# Substitutions in an antibody Fv modelled against human adapter SH3BGRL

Target, SH3BGRL: VIRVYIASSSGSTAIKKKQQDVLGFLEANKIGFEEKDIAANEENRKWMRENVPENSRPATGYPLPPQIFNESQYRGDYDAFFEARENNAVYAFLGLTAPPGSKEAEVQAKQQA

Starting Fv, with heavy (HC) and light (LC) chains each numbered sequentially: VH: EVQLVESGAEVKKPGSSVKVSCKASGGTFSSYAISWVRQAPGQGPEWMGGIIPILGIAKYAPKFQGRVTITADDFAGTVYMELSSLRSEDTAMYYCARDSSGWYAFDIWGKGTTVTVSS VL: QSVLTQPPSVSAAPGQKVTISCSGSSSNIGNNYVSWYQQLPGTAPKLLIYENNKRPSGIPDRFSGSKSGTSATLGITGLQTGDEANYYCGTWDSSLSAYVVFGGGTKLTVL

Computed backbone of the complex, before any changes:
Amino acid sequence: VIRVYIASSSGSTAIKKKQQDVLGFLEANKIGFEEKDIAANEENRKWMRENVPENSRPATGYPLPPQIFNESQYRGDYDAFFEARENNAVYAFLGLTAPPGSKEAEVQAKQQA
Amino acid sequence: EVQLVESGAEVKKPGSSVKVSCKASGGTFSSYAISWVRQAPGQGPEWMGGIIPILGIAKYAPKFQGRVTITADDFAGTVYMELSSLRSEDTAMYYCARDSSGWYAFDIWGKGTTVTVSS
Amino acid sequence: QSVLTQPPSVSAAPGQKVTISCSGSSSNIGNNYVSWYQQLPGTAPKLLIYENNKRPSGIPDRFSGSKSGTSATLGITGLQTGDEANYYCGTWDSSLSAYVVFGGGTKLTVL
Repeated sequence: VIRVYIASSSGSTAIKKKQQDVLGFLEANKIGFEEKDIAANEENRKWMRENVPENSRPATGYPLPPQIFNESQYRGDYDAFFEARENNAVYAFLGLTAPPGSKEAEVQAKQQA
Repeated sequence: EVQLVESGAEVKKPGSSVKVSCKASGGTFSSYAISWVRQAPGQGPEWMGGIIPILGIAKYAPKFQGRVTITADDFAGTVYMELSSLRSEDTAMYYCARDSSGWYAFDIWGKGTTVTVSS
Repeated sequence: QSVLTQPPSVSAAPGQKVTISCSGSSSNIGNNYVSWYQQLPGTAPKLLIYENNKRPSGIPDRFSGSKSGTSATLGITGLQTGDEANYYCGTWDSSLSAYVVFGGGTKLTVL
């Protein structure tokens, strides 16, 4: 299952918009996911901070939501998601199979990657 | 409703530092932007900087960059402001304030704490 | 010297209307939400208006806000002696390192 770590209330408009963009995409494409709120849930906040890989952590502060996992396997942050979407590779980014007949499945078939 | 309480009044000598705390009660604190705003006698408010505790990211007004440090203990519900190299013009009322909207509109203010800088 | 310019004082009789202006630039008022604060003597500022024209719960509708271009206006109708206070506008300024700015304040006297 896709797990998206989010802050339901963050004080940052940029983070709110990024979270909405990720969650809205998943909903629009009927991709099943769980929200893991780090604002109200201390255990989710701890887990996210501990499980984002070291090379994906900022030099100062904490990893910023949204953070995307498939089960416990790290998939990436907003920038990684945005890049995957721009390249029609969101299902691959999430570790999922693109639906038959989707734009992503067509792109993959043409590229024979 | 969330209440903000600053630590007690301080009297300091020029050249020293002061560290003031702001403690929140009555709700979730860590996800909101918490700012420090000061007000010298007879003057308007002046934003010093702020922090979003769950993100660990502080921002500072240009005037205070290099002299102010804002930190948070997001599990204790406390934000700290340390102002270094104090001068007499730093004598003011210091408020902590919460922005619940994300658009820097401060809807919850502490009652303030006085920092007096005199020799 | 304030980035946001307010008149230093305004006055009006009880029951009358007053407006308080706040002038800025495109990097602050022009592109960002404006808030207004009332500060009664000896108290912390109190949020009156947020997001240009919205009132927090408990603020009567005789307080109003508006914004046009790089200027914002606080309107107060039905003036009461208890409205005598300092009023400040505030907004985000994105021209440098992005920070909060306040106006220098307007003292309202109710005569």

All structures and changes in binding were computed, not determined experimentally.

## Variant 1: HC p.Arg98Lys, p.Ala105Asp and p.Ile108Tyr

Three CDR-H3 residues were replaced in the starting design, which could not be placed reliably on the target. The variant ranked equally poorly and was set aside. Its placement was also uncertain, leaving no contacts to interpret.

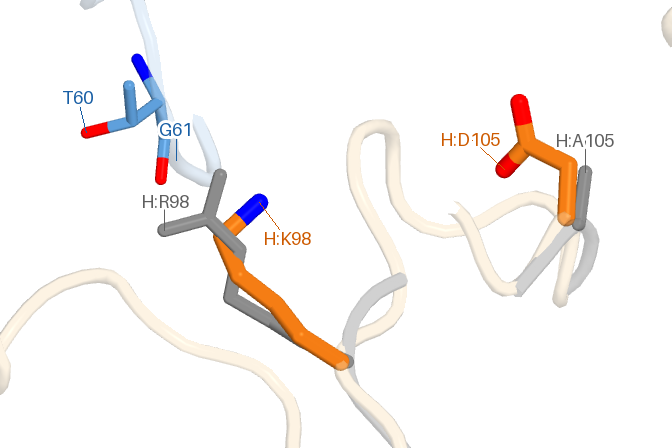
HC p.Arg98Lys and p.Ala105Asp (old side chains gray, new orange) with target Thr60 and Gly61 (blue), the earlier binder superposed on the new pose. The close-ups each come from a single predicted structure, whose polar contacts are dashed; a bond that most other predictions lack is treated as absent in the text.

## Variant 2: HC p.Ser31Asn; LC p.Asn31Asp and p.Lys54Arg

These CDR-H1, CDR-L1 and CDR-L2 positions likewise had no assignable starting contacts. The combination was predicted to be beneficial and became the working design. HC Asn31 hydrogen-bonded to the backbone of target Thr60 and Tyr62 and lay against Gly61 and Leu64. LC Arg54 formed a salt bridge with target Glu54, while LC Asp31 grazed target Lys46. Together, these contacts may have settled the orientation.

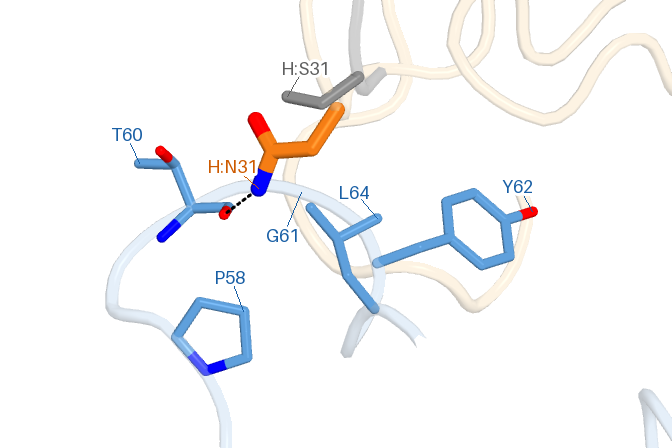
HC p.Ser31Asn with target Pro58, Thr60, Gly61, Tyr62 and Leu64, the earlier binder superposed.

## Variant 3: HC p.Ile52Met, p.Arg98Lys and p.Ala105Glu

HC Ile52 in CDR-H2 had rested against target Arg45 and Tyr62, whereas the two CDR-H3 residues had no stable contacts. The variant ranked far lower. It could no longer be placed reliably, which obscured the cause.

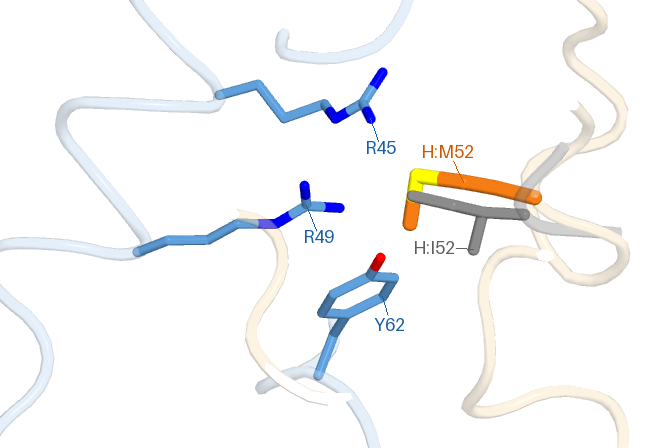
HC p.Ile52Met with target Arg45, Arg49 and Tyr62.

## Variant 4: HC p.Gly50Ile and p.Ile52Met; LC p.Ser35His and p.Ser94Arg

Of these residues, only HC Ile52 and LC Ser94 had reached the target, the latter just brushing Lys46. A large predicted loss followed, with no dependable binding orientation. Added bulk at HC 50 or LC 35 might have displaced neighbouring loops, but no substitution was isolated.

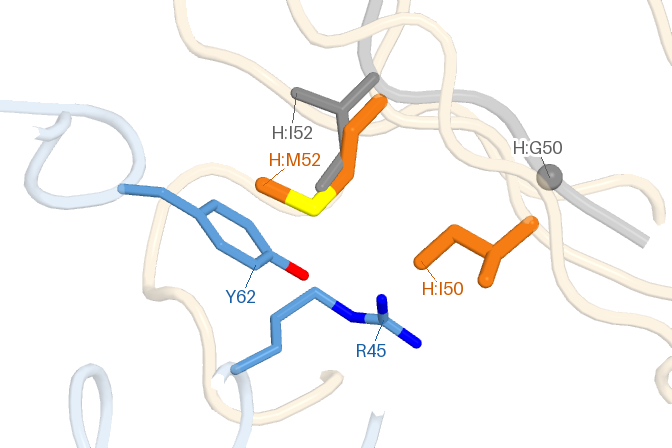
HC p.Ile52Met and p.Gly50Ile with target Arg45 and Tyr62.

## Variant 5: HC p.Arg98Lys; LC p.Ser94Arg

HC Arg98 had lacked a target partner, and LC Ser94 in CDR-L3 had grazed target Lys46. The pair was predicted to be deleterious. LC Arg94 formed a salt bridge with target Glu43, and CDR-L1 gained hydrogen bonds to target Lys46. However, HC Tyr32 and Tyr104 lost theirs to target Thr60 and Arg45, respectively, which may have cost more.

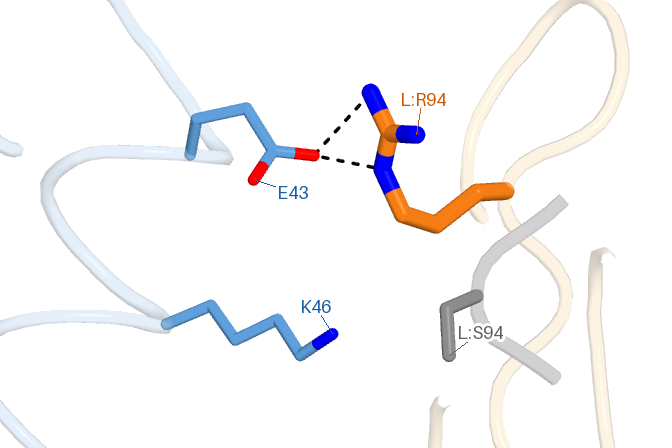
LC p.Ser94Arg with target Glu43 and Lys46.

## Variant 6: HC p.Ile52Met; LC p.Asn32Asp and p.Ser94Arg

HC Ile52 had contacted target Arg45 and Tyr62, and both LC residues had lightly touched target Lys46. A slight predicted gain made this the working design. HC Met52 kept both partners, and LC Asp32 remained at the edge of target Lys46. LC Arg94 paired with target Glu43 but also lay against that lysine, whose like charge the aspartate may have offset.

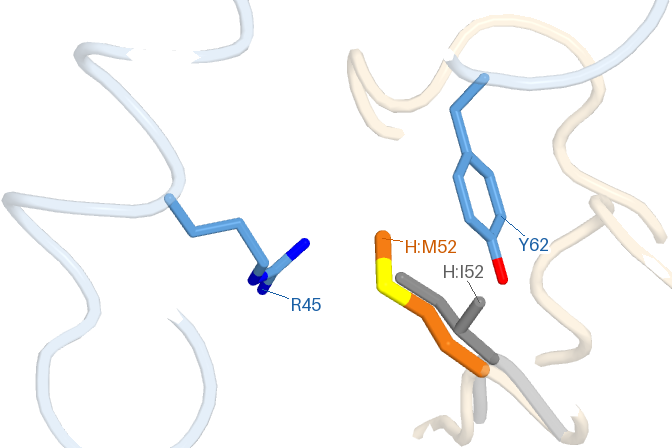
HC p.Ile52Met with target Arg45 and Tyr62.

## Variant 7: HC p.Met52Ile

HC Met52, lying against target Arg45 and Tyr62, was reverted alone. The reversion was predicted to be neutral, and methionine stayed. Isoleucine covered the same residues, although some contacts shifted elsewhere. Either hydrophobic side chain apparently served, suggesting that the preceding slight gain came from the LC.

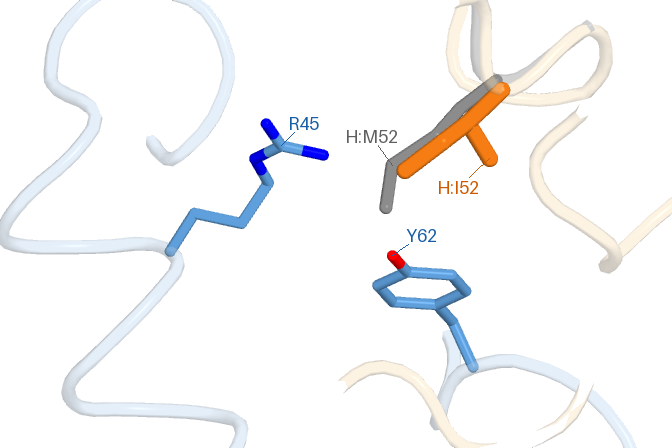
HC p.Met52Ile with target Arg45 and Tyr62.

## Variant 8: LC p.Glu51Asp and p.Val100Glu

Neither LC Glu51 in CDR-L2 nor LC Val100 in CDR-L3 had engaged the target consistently. The variant ranked slightly lower. LC Asp51 gained a salt bridge with target Arg49, LC Glu100 found no partner, and HC Met52 lost contact with target Arg45. With other contacts also gained, the small loss had no clear explanation.

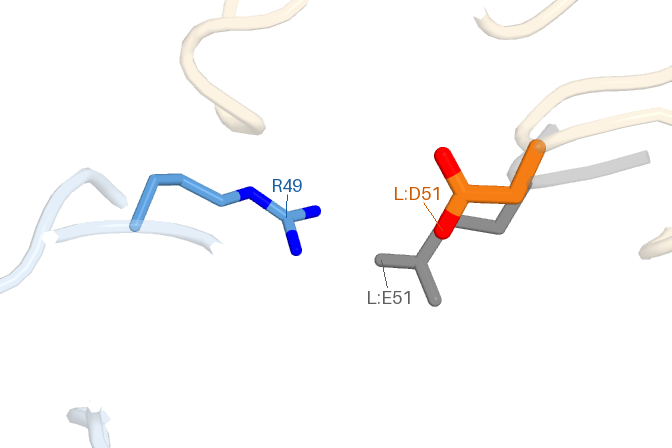
LC p.Glu51Asp with target Arg49.

## Variant 9: HC p.Ala58Thr and p.Ile108Tyr; LC p.Glu51Asp

HC Ala58 (CDR-H2), HC Ile108 (CDR-H3) and LC Glu51 had all lacked lasting target contacts. This variant ranked higher and became the working design. Only LC Asp51 reached the target, again pairing with Arg49. The shorter acid seemed better positioned for that arginine, although the HC substitutions could have contributed indirectly.

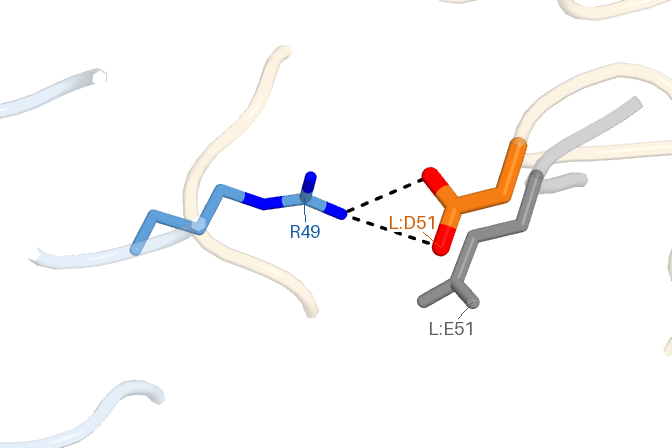
LC p.Glu51Asp with target Arg49.

## Variant 10: HC p.Asn31Ile, p.Met52Thr, p.Leu55Val and p.Tyr104Asp

HC Leu55 had nestled against target Ala7, Tyr62 and Pro65, its backbone bonding to Ser9 and Ser10. HC Asn31 had skimmed target Thr60 to Tyr62, HC Met52 had covered target Arg45 and Tyr62, and HC Tyr104 had hydrogen-bonded to that arginine. The predicted loss was large, and placement became unreliable. Smaller side chains at three contact positions plausibly removed too much packing surface.

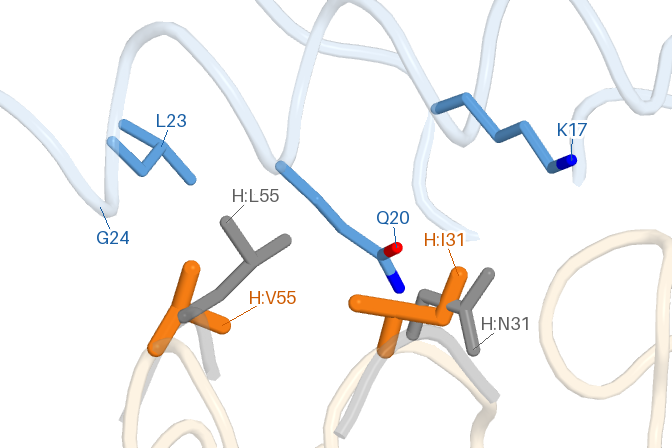
HC p.Leu55Val and p.Asn31Ile with target Lys17, Gln20, Leu23 and Gly24, the earlier binder superposed.

## Variant 11: HC p.Asn31Tyr, p.Ile54Thr, p.Gly102Glu and p.Trp103Tyr

HC Asn31 had skimmed target Thr60 to Tyr62, and HC Ile54 had contacted target Ser10, Ser12, Ile15, Tyr62 and Leu64. HC Trp103 had lain across target Arg45, Lys46 and Arg49, with HC Gly102 grazing both arginines and Tyr62. The set was predicted to be strongly deleterious, and no credible complex emerged. Reduced nonpolar surface and crowding at the former glycine were possible causes.

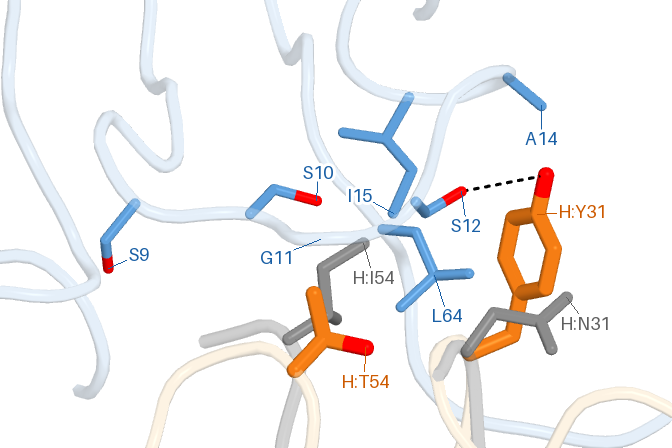
HC p.Ile54Thr and p.Asn31Tyr with target Ser9 to Ser12, Ala14, Ile15 and Leu64, the earlier binder superposed.

## Variant 12: HC p.Thr28Pro, p.Arg98Lys and p.Ala105Glu; LC p.Val100Glu

None of these CDR-H1, CDR-H3 and CDR-L3 residues had held a target contact. The variant ranked far higher and became the working design. Of the four, only HC Glu105 engaged the target, joining LC Asp51 in pairing with target Arg49. HC Ser100 and Tyr104 gained hydrogen bonds to target Tyr62 and Glu42, respectively.

The added salt bridge was a plausible contributor, yet HC Glu105 and Lys98 had also been present in variant 3. Their effect therefore seemed to depend on the surrounding substitutions.

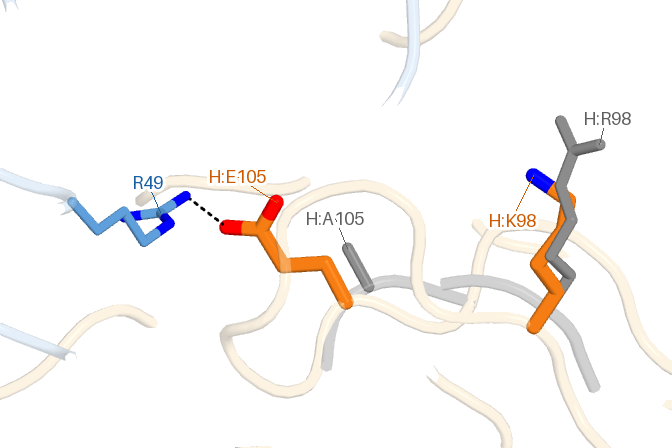
HC p.Ala105Glu and p.Arg98Lys with target Arg49.

## Variant 13: HC p.Ser35His and p.Gly50Ser; LC p.Ser35Tyr

These small CDR-H1, CDR-H2 and CDR-L1 residues had made no persistent target contacts. The combination was predicted to be neutral and was not retained. LC Tyr35 brushed target Arg49, which lost its salt bridge with HC Glu105. New contacts from LC Trp92 to target Glu42 and Glu43 may have compensated.

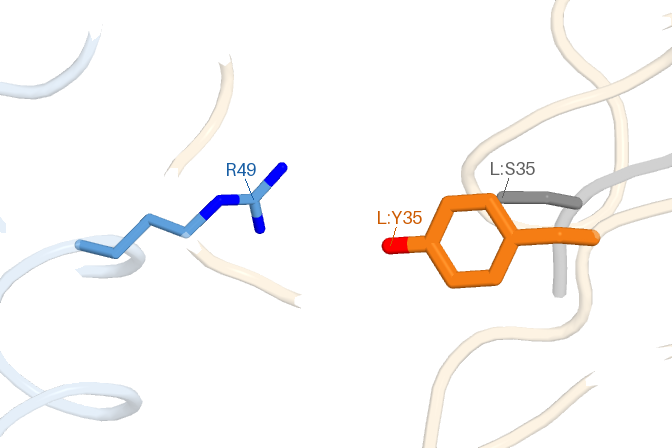
LC p.Ser35Tyr with target Arg49.

## Variant 14: HC p.Ser35His and p.Gly50Glu

Neither HC Ser35 nor HC Gly50 had a regular target partner. Their replacement brought a large predicted loss. HC Glu50 formed a salt bridge with target Arg45, but that arginine lost its contacts with HC Gly102 and Trp103 and approached the like-charged HC Lys59. Since variant 13 had tolerated HC His35, the glutamate was the likelier cause, perhaps by drawing the arginine away from CDR-H3.

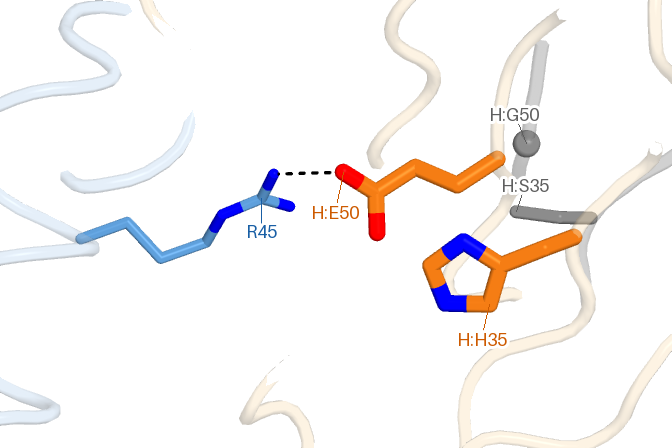
HC p.Gly50Glu and p.Ser35His with target Arg45.

## Variant 15: HC p.Ser35His; LC p.Gly90Ala

Like HC Ser35, LC Gly90 in CDR-L3 had no sustained target contact. The ranking hardly moved, and the working design was kept. Neither new side chain engaged the target. HC Tyr104 lost its hydrogen bond to target Arg45, possibly balanced by added contacts with target Glu42 and Glu43.

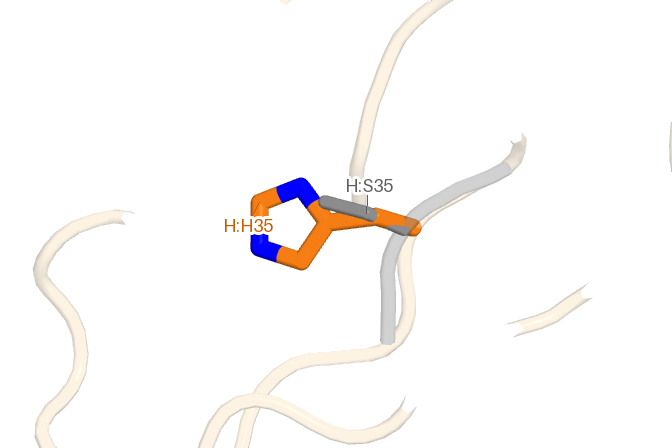
HC p.Ser35His, with no target residue near enough to be drawn.

## Variant 16: HC p.Lys59His; LC p.Tyr33Asn

HC Lys59 in CDR-H2 had grazed target Glu42, while LC Tyr33 in CDR-L1 had lain against target Glu50 and hydrogen-bonded to it. The pair ranked far lower. HC His59 gained a hydrogen bond to target Glu42, but LC Asn33 held no contact, and HC Trp103 lifted off target Arg45 and Lys46. Losing these aromatic contacts probably outweighed the new bond, although neither substitution was tested alone.

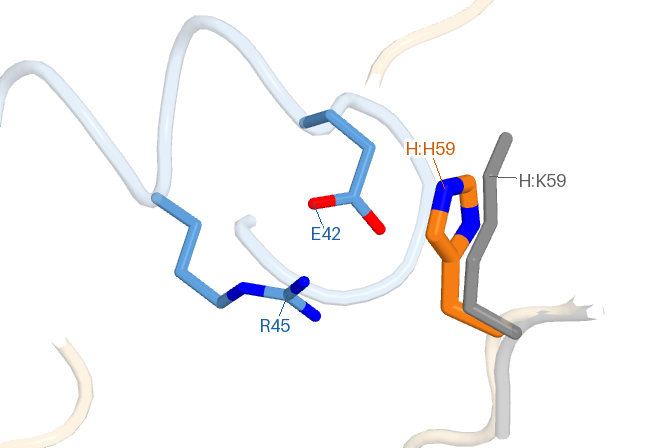
HC p.Lys59His with target Glu42 and Arg45.

## Variant 17: HC p.Ser35His; LC p.Ala98Gly

HC Ser35 and LC Ala98 (CDR-L3) had both lacked stable target contacts. The variant was predicted to be neutral and was not adopted. Neither replacement gained a partner, and the few contact shifts elsewhere apparently mattered little.

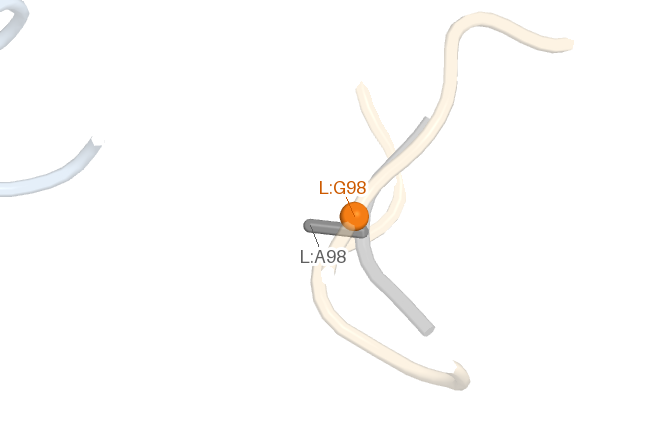
LC p.Ala98Gly, with no target residue near enough to be drawn.

## Final design and predicted preferences of SH3BGRL

Variant 12 was the best design overall and ranked far higher than the start. It carried HC p.Thr28Pro, p.Ser31Asn, p.Ile52Met, p.Ala58Thr, p.Arg98Lys, p.Ala105Glu and p.Ile108Tyr, with LC p.Asn31Asp, p.Asn32Asp, p.Glu51Asp, p.Lys54Arg, p.Ser94Arg and p.Val100Glu.

Final Fv: VH: EVQLVESGAEVKKPGSSVKVSCKASGGPFSNYAISWVRQAPGQGPEWMGGIMPILGITKYAPKFQGRVTITADDFAGTVYMELSSLRSEDTAMYYCAKDSSGWYEFDYWGKGTTVTVSS VL: QSVLTQPPSVSAAPGQKVTISCSGSSSNIGDDYVSWYQQLPGTAPKLLIYDNNRRPSGIPDRFSGSKSGTSATLGITGLQTGDEANYYCGTWDRSLSAYEVFGGGTKLTVL

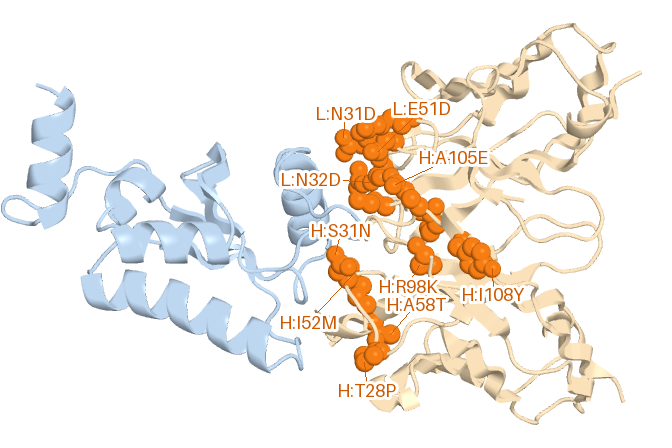
The final complex, with the target pale blue, the binder pale orange and side chains differing from the start as orange spheres.

Against the target's loops, the predictions favored backbone hydrogen bonds and nonpolar packing. HC Asn31 bonded to the backbone of target Thr60 and Tyr62. Hydrophobic CDR-H2 residues (HC Met52 or Ile52, Ile54, Leu55 and Ile57) covered target Ala7, Ile38, Ala39, Tyr62 and Pro65, along with helical Ile15.

Along the target stretch from Glu42 to Glu54, they favored aromatic residues bordered by complementary charges. HC Trp103, HC Tyr104 and LC Tyr33 supplied the rings. Acids at HC 105 and LC 51 met target Arg49, LC Asp32 met target Lys46, and LC Arg54 and Arg94 met target Glu54 and Glu43, respectively. Most of these preferences were inferred from combined substitutions.

The predictions disfavored sets that shrank the hydrophobic or aromatic contact residues, or that placed isoleucine or glutamate at HC 50, where glycine and serine were tolerated. They also disfavored new polar contacts that came at the expense of HC Trp103 lying across target Arg45 and Lys46.